Target, centrosomal protein of 44 kDa (CEP44), possibly a single domain of it: MATGDLKRSLRKLEKVLRLLNYPKEVDYVGLMKGDTAAALPIISYSLTSYSPYVTEYLMECNVELIAKNDVRFIDTVYKLLRDQFDHKPILTKKQFLQHGFAEWKIQIICDILNCVIKKHKELCGANKTPSQPRKKISQNHSEPSSSNEKTPAEPVSIDVTGRFMTSGKVEKIQRKCAV
Starting binder, a minibinder of 76 residues: SRRIRRLFRWMLRLLRYDYRWYRRRNFKSEEDRRRFLRGEGSPRARRQFLRYLRSILRNFRKVFRRMVRRERRRSQ

Here is the predicted structure of the unmutated complex.
């Protein structure tokens, strides 16, 4: 019974990860043991690498992604679930940081990913006019502050094969949000 | 501008945190890390690390472009 429930939770997670085009290998052994460390890359990707709309939203809300250590990261995640996503996880922060609770941790990961997807859709379809003013001078010329415009040494064209086919047959077109 | 400086501060903090995370998962010792930095490590691990870094940088570039476009519209 518990093993069957765990596999069902993992299938849910895999489905959601495909929707987000998650690019890394998943530590399934860690997830099945309830190892908190297996969850963290997935959560971090959803907040920082999935949607520029969500990342910008969190920054504008003064959400501080404190990256000192895993405890501080999870503290921030729990605060933003409460304050920005109005969602109460089924485990406490302390329980989430403990070893174990595999099925429940996987559900929390899915809940976080779904909150992010929902927020992405809200922001993507919403008004794109920010209310913050800016100085005319910086508009004029400032290159992006990539003072290091030398690109990475090894570019990777991972999005070539991942266009529509990796989205599966789900027709939710994220593309119209990207423009 | 103030928003752009905050964006880069966020980016730098996240790159540091994600690198620590990657380091913990992929290097058993400091010597493994030094070999990786010298290019002597697994090519697969190197590609995976770079892909991960690129996903973060790609997202932040998109946020930056959005901020610049909004500022141009506002000053028009």
């Amino acid at each position: 019974m518990a093993t069957g429930d765990l596999k069902r939770s993992l299938r849910k997670l895999e489905k959601v990860l495909r929707l987000l085009n998650y690019p890394k290998e998943v530590d399934y052994v860690g997830l099945m043991k309830g190892d908190t460390a297996a969850a963290l890359p997935i959560i971090s990707y959803s907040l920082t690498s999935y949607s520029p709309y969500v990342t910008e939203y969190l920054m504008e809300c003064n959400v501080e992604l404190i990256a000192k250590n895993d405890v501080r990261f999870i503290d921030t995640v729990y605060k933003l679930l409460r304050d920005q996503f109005d969602h109460k996880p089924i485990l406490t922060k302390k329980q989430f940081l403990q070893h174990g609770f595999a099925e429940w941790k996987i559900q929390i990961i899915c809940d976080i990913l779904n909150c992010v997807i929902k927020k992405h859709k809200e922001l993507c379809g919403a008004n794109k006019t920010p209310s913050q003013p800016r100085k005319k001078i910086s508009q004029n010329h400032s290159e992006p502050s990539s003072s290091n415009e030398k690109t990475p040494a090894e570019p990777v064209s991972i999005d070539v094969t991942g266009r529509f086919m990796t989205s599966g047959k789900v027709e939710k077109i994220q593309r119209k949000c990207a423009v | 501008s103030r928003r752009i400086r905050r964006l880069f501060r966020w980016m730098l903090r996240l790159l540091r945190y994600d690198y620590r995370w990657y380091r913990r998962r992929n290097f058993k010792s400091e010597e493994d890390r030094r070999r990786f930095l010298r290019g002597e490590g697994s090519p697969r691990a190197r590609r995976q690390f770079l892909r991960y870094l690129r996903s973060i940088l790609r997202n932040f570039r998109k946020v930056f472009r959005r901020m610049v476009r909004r500022e141009r519209r506002r000053s028009q």

Every structure and every verdict on binding below is computed; nothing has been measured. The baseline is the best design so far, and each mutant is compared with it.

The target site combines helices and loops. Its greasy part includes L40, P41, L58, M59, L65 and F73, with Y45 and Y53 nearby. Acidic residues surround it: E25 and D27 on one loop, E56 and E60 on a helix, then E64 and D70. The binder meets this surface with helices 1 and 3. In the starting model, binder W10 packs among T55, L58, M59, V63 and L65, while the binder's arginines pair with the acids: R3 with E56 and E60, R13 with E64, R24 with D70, and R66 and R70 with E56. Binder N59, on helix 3, hydrogen-bonds to T55 and to the backbone of T48.

## Mutant 1: D18N, R24H, R66F

The combination of D18N and R24H on helix 1 with R66F on helix 3 is predicted to be strongly deleterious, and the baseline stands. In the baseline, D18 hydrogen-bonds to target S44, R24 forms a salt bridge with D70, and R66 packs on Y53 while pairing with E56. The mutant's model settles on no reliable bound arrangement, so its new contacts cannot be read. Phenylalanine carries no charge to offer E56, which may contribute, but the three substitutions are not separated.

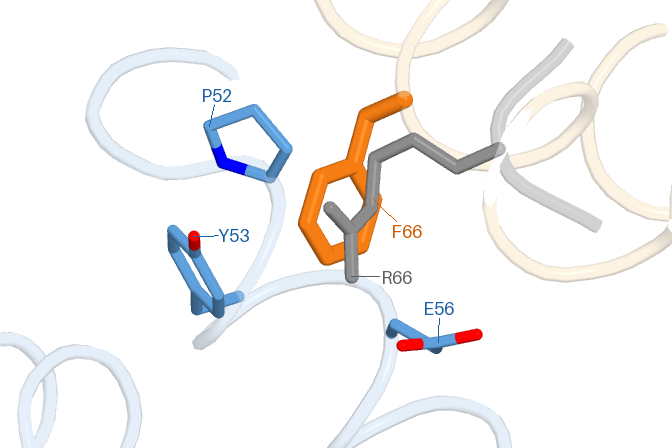
Close-up of R66F near target residues P52, Y53 and E56, with the old side chain in gray, the new one in orange and the target in blue. The close-ups each come from a single predicted structure, whose polar contacts are dashed; the text counts only contacts that most of the models share.

## Mutant 2: R20I, R58K

Predicted affinity decreases when R20I on helix 1 is paired with R58K on helix 3; neither is kept. The baseline's R20 side chain hydrogen-bonds to the backbone of target A67 and K68, whereas R58 has no steady partner. No dependable pose emerges for the mutant. Isoleucine cannot form hydrogen bonds through its side chain, so the loss of R20's polar role is a plausible reason.

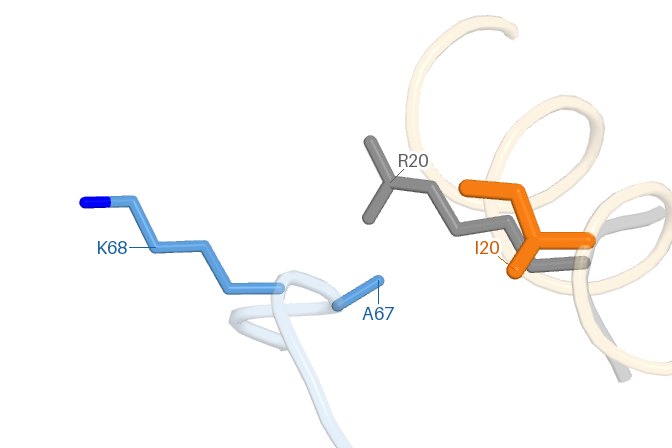
Close-up of R20I beside target residues A67 and K68, with the variant laid onto the earlier design's pose.

## Mutant 3: Y17N, Q48Y, I56L

Together, Y17N on helix 1 and Q48Y and I56L on helix 3 are predicted to be neutral, and the baseline is retained. Y17 packs on target A67, N69 and F73 and hydrogen-bonds to D70. N17 keeps only the packing on A67, adding a hydrogen bond to the backbone of L65. Y48 packs on K24 and E25, where Q48 had only grazed E25; L56, like I56, makes only light contact. The pose shifts, and binder R20 now pairs with D70, which may offset part of what Y17 gave up.

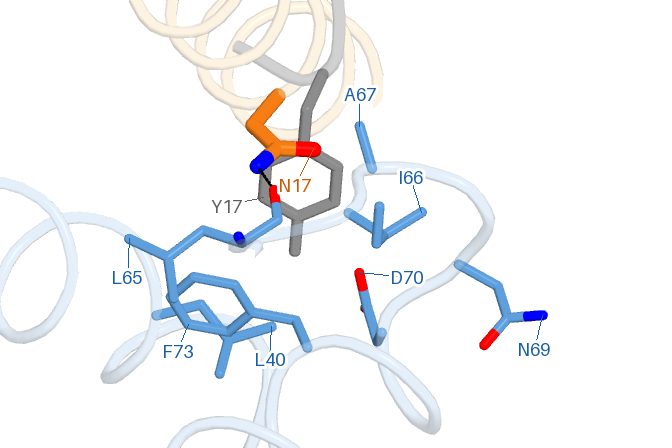
Close-up of Y17N, with target residues L40, L65, I66, A67, N69, D70 and F73 drawn.

## Mutant 4: R44V, R66D, R74N

This trio of helix 3 substitutions, R44V, R66D and R74N, is predicted to be strongly deleterious and is dropped. Neither R44 nor R74 has a steady target contact in the baseline, but R66 packs on Y53 and forms a salt bridge with E56. The bound pose of the mutant is too uncertain to interpret. The likeliest problem is R66D, which sets a negative charge where the target already presents one.

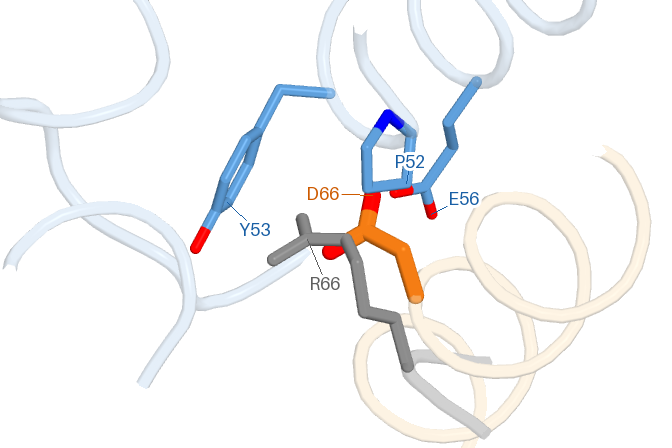
Close-up of R66D near target residues P52, Y53 and E56, with the variant laid onto the earlier design's pose.

## Mutant 5: L14T, K62I

L14T on helix 1, combined with K62I on helix 3, is predicted to be neutral, so the baseline does not change. L14 packs on target T48 and L65; the smaller, more polar T14 only brushes T48. At position 62, lysine and isoleucine both pack on P52. The pose moves slightly: R13 gains packing on I66 and Q48 on E25, while Y17 loses A67 and N59 loses its packing on T48. Gains and losses appear to balance.

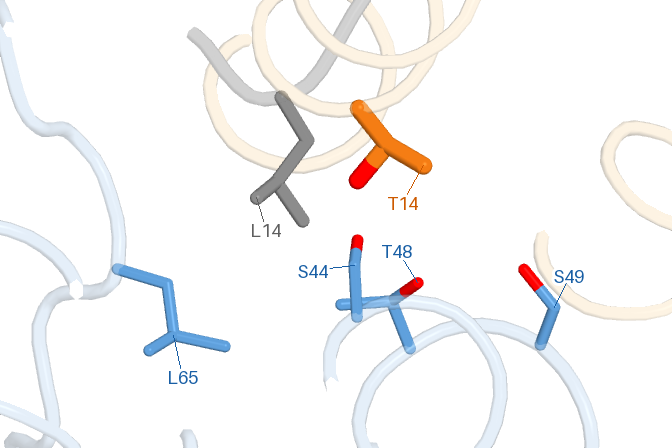
Close-up of L14T, with target residues S44, T48, S49 and L65 drawn.

## Mutant 6: R2P, S55A

Predicted affinity increases with R2P on helix 1 and S55A on helix 3, and both substitutions enter the baseline. Position 2 touches nothing on the target before or after. S55 lightly meets S49, whereas A55 packs on P23, a nonpolar pairing that may help. The pose also shifts, bringing W10 onto T48 and I66 and R13 onto I66, while L14 leaves L65. The benefit therefore cannot be assigned to either substitution alone.

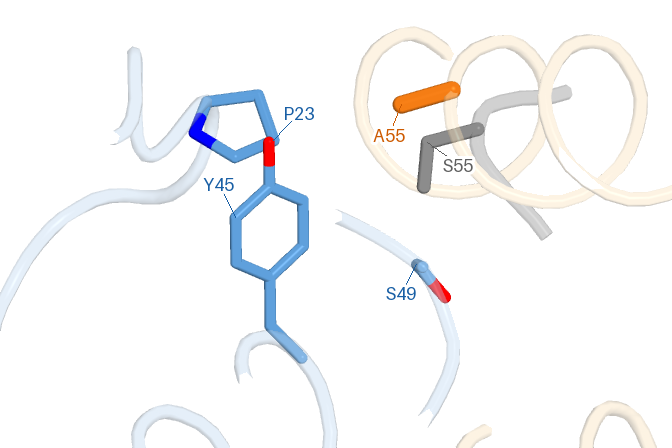
Close-up of S55A, with target residues P23, Y45 and S49 drawn.

## Mutant 7: L7R, W10Y, L14N

L7R, W10Y and L14N, all on helix 1, are predicted to be strongly deleterious as a set, and none is carried forward. They alter a nonpolar stretch of the baseline: L7 packs on target M59, W10 on T48, T55, M59, L65 and I66, and L14 on T48 and I66. The mutant yields no trustworthy pose. Placing a charge and a polar amide against this greasy surface probably costs packing, though the share of each substitution is unknown.

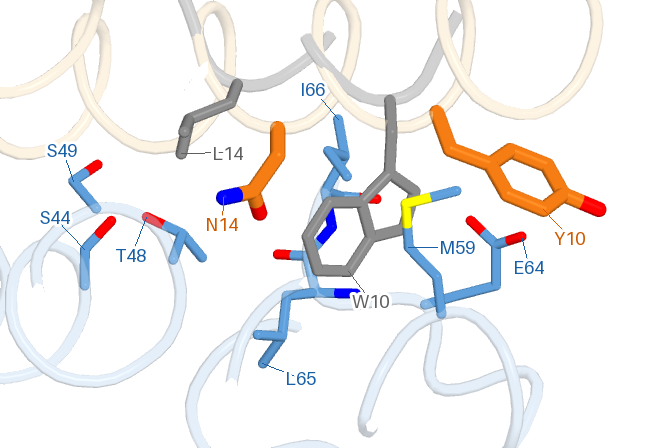
Close-up of W10Y and L14N near target residues S44, T48, S49, M59, E64, L65 and I66, with the variant laid onto the earlier design's pose.

## Mutant 8: L14F, R44Y, R70G

L14F on helix 1, with R44Y and R70G on helix 3, is predicted to be neutral; the baseline remains in place. F14 reaches more of the target than L14 did, packing on S44, T48, L65 and F73. Y44 replaces a salt bridge to E25 with a hydrogen bond and packing, and G70 abandons R70's salt bridge with E56. Meanwhile W10 loses T48 and I66. The larger aromatic ring may gain contacts at its neighbor's expense.

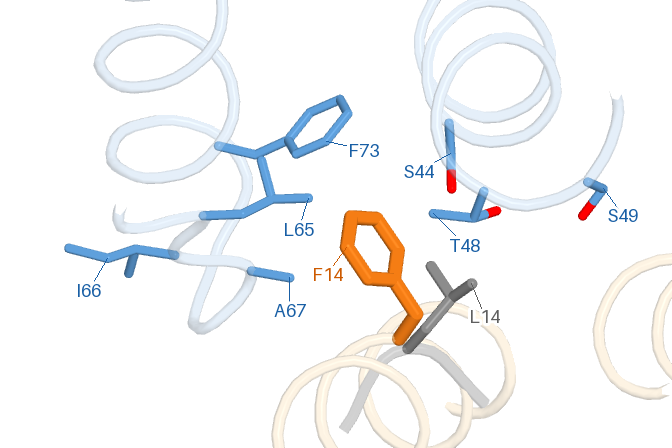
Close-up of L14F, with target residues S44, T48, S49, L65, I66, A67 and F73 drawn.

## Mutant 9: R13G, L14V, I56T

The set R13G, L14V and I56T, the first two on helix 1 and the last on helix 3, is predicted to be beneficial and becomes part of the baseline. On paper much is lost: G13 gives up R13's salt bridge with target E64, and V14 keeps T48 but not I66. T56, however, hydrogen-bonds to S49, which I56 could not do through its side chain. The pose shifts, and Y52 gains packing on Y22 and a hydrogen bond to the backbone of P41. The contacts do not show which change matters most.

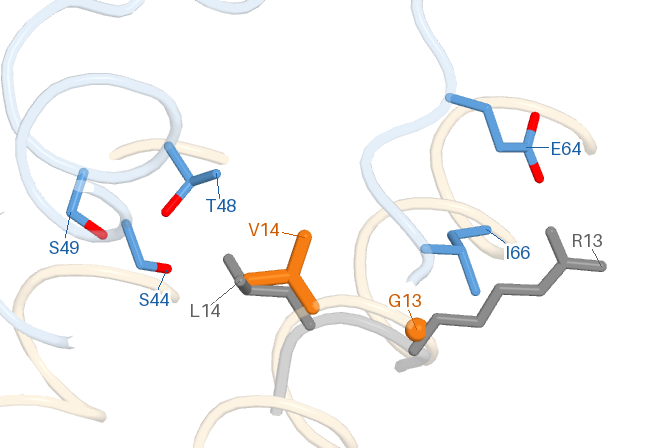
Close-up of R13G and L14V, with target residues S44, T48, S49, E64 and I66 drawn.

## Mutant 10: Q48S, Y52V, R66E

Three helix 3 substitutions, Q48S, Y52V and R66E, are predicted to be strongly deleterious, leaving the baseline as it was. Q48 hydrogen-bonds to target E25, including its backbone; S48 only skims K24 and E25. Y52 packs on Y22, P23, K24, P41 and Y45 and hydrogen-bonds to the backbone of P41 and Y45, but V52 retains just P23 and K24. E66 loses R66's salt bridge and now faces E56 with like charge, a probable penalty. The set does not reveal which loss dominates.

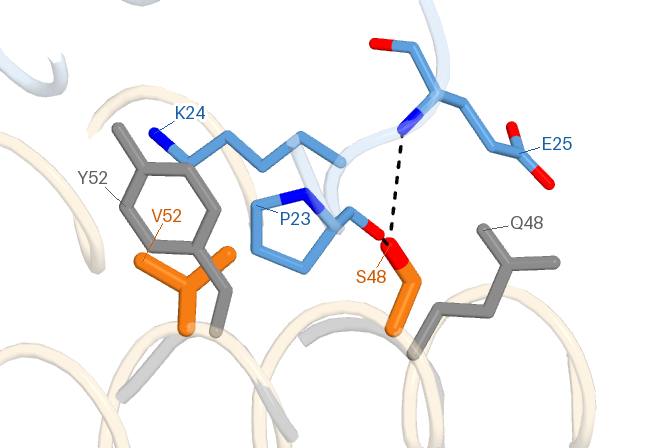
Close-up of Y52V and Q48S near target residues P23, K24 and E25, with the old binder laid onto the new pose.

## Mutant 11: R24L, Q48L, V63A

Predicted affinity decreases sharply with R24L on helix 1 and Q48L and V63A on helix 3, and all three are discarded. L24 has no steady contact where R24 paired with target D70. L48 still packs on E25 but loses the hydrogen bonds, and A63 keeps P52 while giving up T55 and E56. R20 moves to pair with D70, leaving the backbone of A67 and K68. Exchanging polar side chains for leucine beside acidic residues is a reasonable explanation, though not an isolated one.

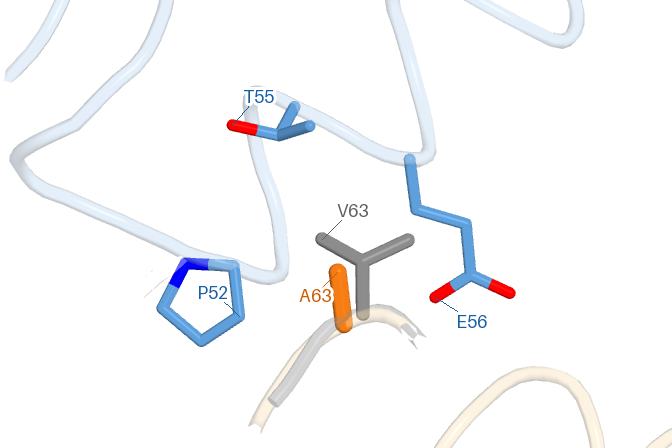
Close-up of V63A, with target residues P52, T55 and E56 drawn.

## Mutant 12: R6I, G13W, R25I

R6I, G13W and R25I, all on helix 1, are predicted to be strongly deleterious; the baseline is kept. I6 still packs on target M59 but loses R6's hydrogen bonds to N62 and the backbone of M59. W13 gains packing on I66 and A67, while I25 surrenders salt bridges with D27 and D35. R20 also loses its contacts with A67 and K68. The added tryptophan packing evidently does not compensate, perhaps because two positive charges are gone.

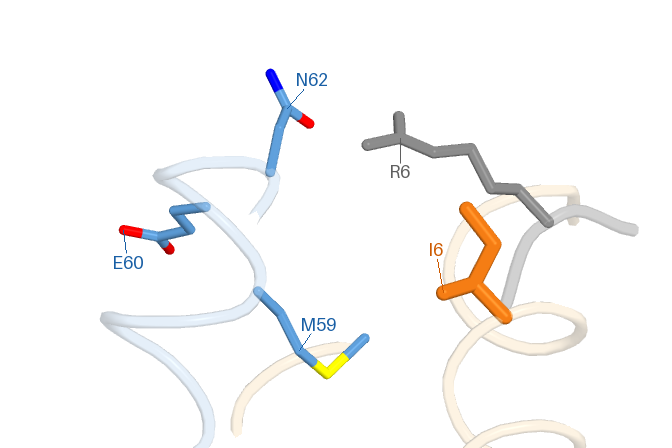
Close-up of R6I, with target residues M59, E60 and N62 drawn.

## Mutant 13: Y17H, R24Q, T56I

Y17H and R24Q on helix 1, joined by T56I on helix 3, are predicted to be deleterious, and the baseline is unchanged. H17 packs on target I66, A67 and F73 and hydrogen-bonds to the backbone of L65 and A67, but no longer bonds to D70. Q24 barely meets D70, and I56 loses T56's hydrogen bond to S49. R20 picks up a salt bridge with D70. Uncharged glutamine cannot replace R24's salt bridge, which may be part of the cost.

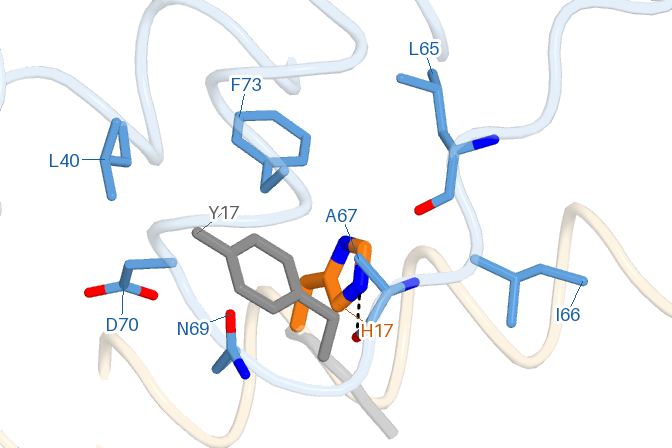
Close-up of Y17H, with target residues L40, L65, I66, A67, N69, D70 and F73 drawn.

## Mutant 14: G13I, D18N, R74A

The grouping of G13I and D18N on helix 1 with R74A on helix 3 is predicted to be beneficial, and all three join the baseline. I13 packs on target L65, where G13 had only grazed I66; this nonpolar match may account for some of the gain. N18 preserves D18's hydrogen bond to S44, and position 74 remains free of steady contact. F60 gains packing on T48, although R20 loses its hydrogen bond to the backbone of A67 and its packing on K68.

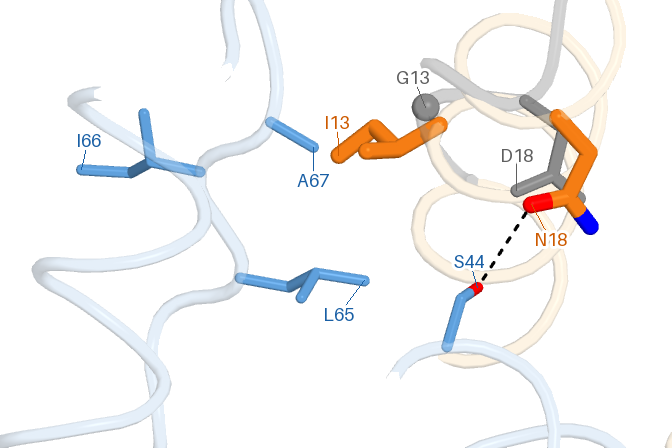
Close-up of G13I and D18N, with target residues S44, L65, I66 and A67 drawn.

## Mutant 15: N59R, R70E

N59R and R70E, both on helix 3, are predicted to be strongly deleterious together, so neither is adopted. N59 packs on target T48, S49 and P52 and hydrogen-bonds to T55 and the backbone of T48; R70 forms a salt bridge with E56. The model cannot place the mutant with confidence. Arginine is much larger than the closely engaged asparagine and may not fit, but R70E also reverses a charge beside E56.

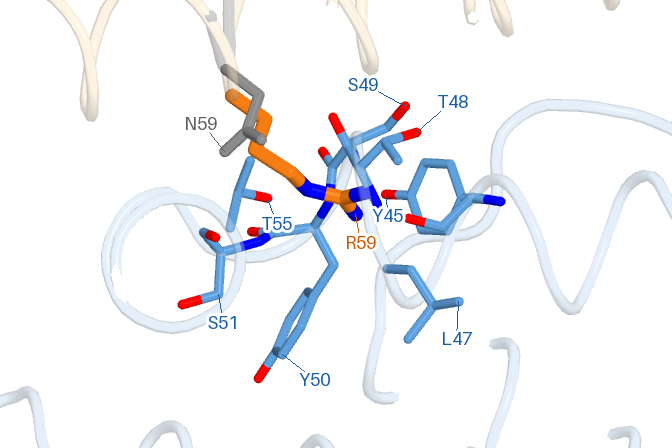
Close-up of N59R near target residues Y45, L47, T48, S49, Y50, S51 and T55, with the variant laid onto the earlier design's pose.

## Mutant 16: W10Y, Q48E, A55P

W10Y on helix 1, with Q48E and A55P on helix 3, is predicted to be deleterious, and the baseline holds. Y10 packs on target M59, E64 and L65 but loses T55, L58 and V63. E48 has no steady contact, whereas Q48 bonded to E25; repulsion between like charges is a likely reason. P55 packs on P23. Elsewhere, I13 loses L65, and N18 exchanges S44 for K24.

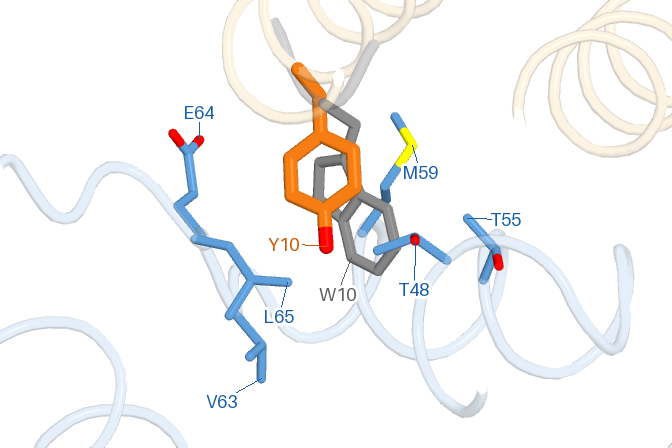
Close-up of W10Y near target residues T48, T55, M59, V63, E64 and L65, with the old binder laid onto the new pose.

## The final design

The overall best is mutant 14, whose predicted affinity is far higher than that of the starting design. It carries R2P, R13I, L14V, D18N, S55A, I56T and R74A, and its modelled pose is confident.

Final binder: SPRIRRLFRWMLIVLRYNYRWYRRRNFKSEEDRRRFLRGEGSPRARRQFLRYLRATLRNFRKVFRRMVRRERRASQ

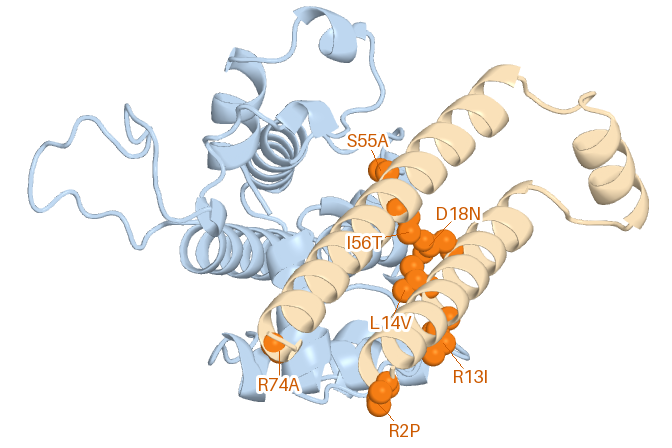
The whole final complex, with the target in pale blue, the binder in pale orange and the side chains that differ from the start as orange spheres.

## What this target wants from a binder

The predictions favor a nonpolar strip on helix 1 against target M59, L65 and their neighbors. Position 10 appears to want tryptophan: tyrosine appears only in losing sets. Leucine at 7 suits M59. Position 14 is more forgiving, since valine sits in a winning set and threonine and phenylalanine in neutral ones, while asparagine appears only in a losing set. At 13, isoleucine is the best choice found, and tryptophan fared badly in company.

Around that strip, the target's acids favor positive charge. Arginine at 66, facing E56, is the most consistent case: phenylalanine, aspartate and glutamate all accompany large predicted losses. Arginine at 24, facing D70, follows the same pattern with histidine, leucine and glutamine. R6, R20 and R25 also look worth keeping, each on the evidence of a single mixed set. R70 is less clear, as glycine was tolerated in one set but glutamate was not in another.

On helix 3, N59 and Y52 make extensive contacts and are best left alone. Q48 suits E25; tyrosine was tolerated there, while serine, leucine and glutamate came with losses. Small or polar residues serve the edge near P23 and S49, with alanine at 55 and threonine at 56. What to avoid, above all, is negative charge facing E25 or E56, and polar or charged residues in the greasy strip. Because the substitutions were made in groups, these remain predicted preferences, not proven rules for single positions.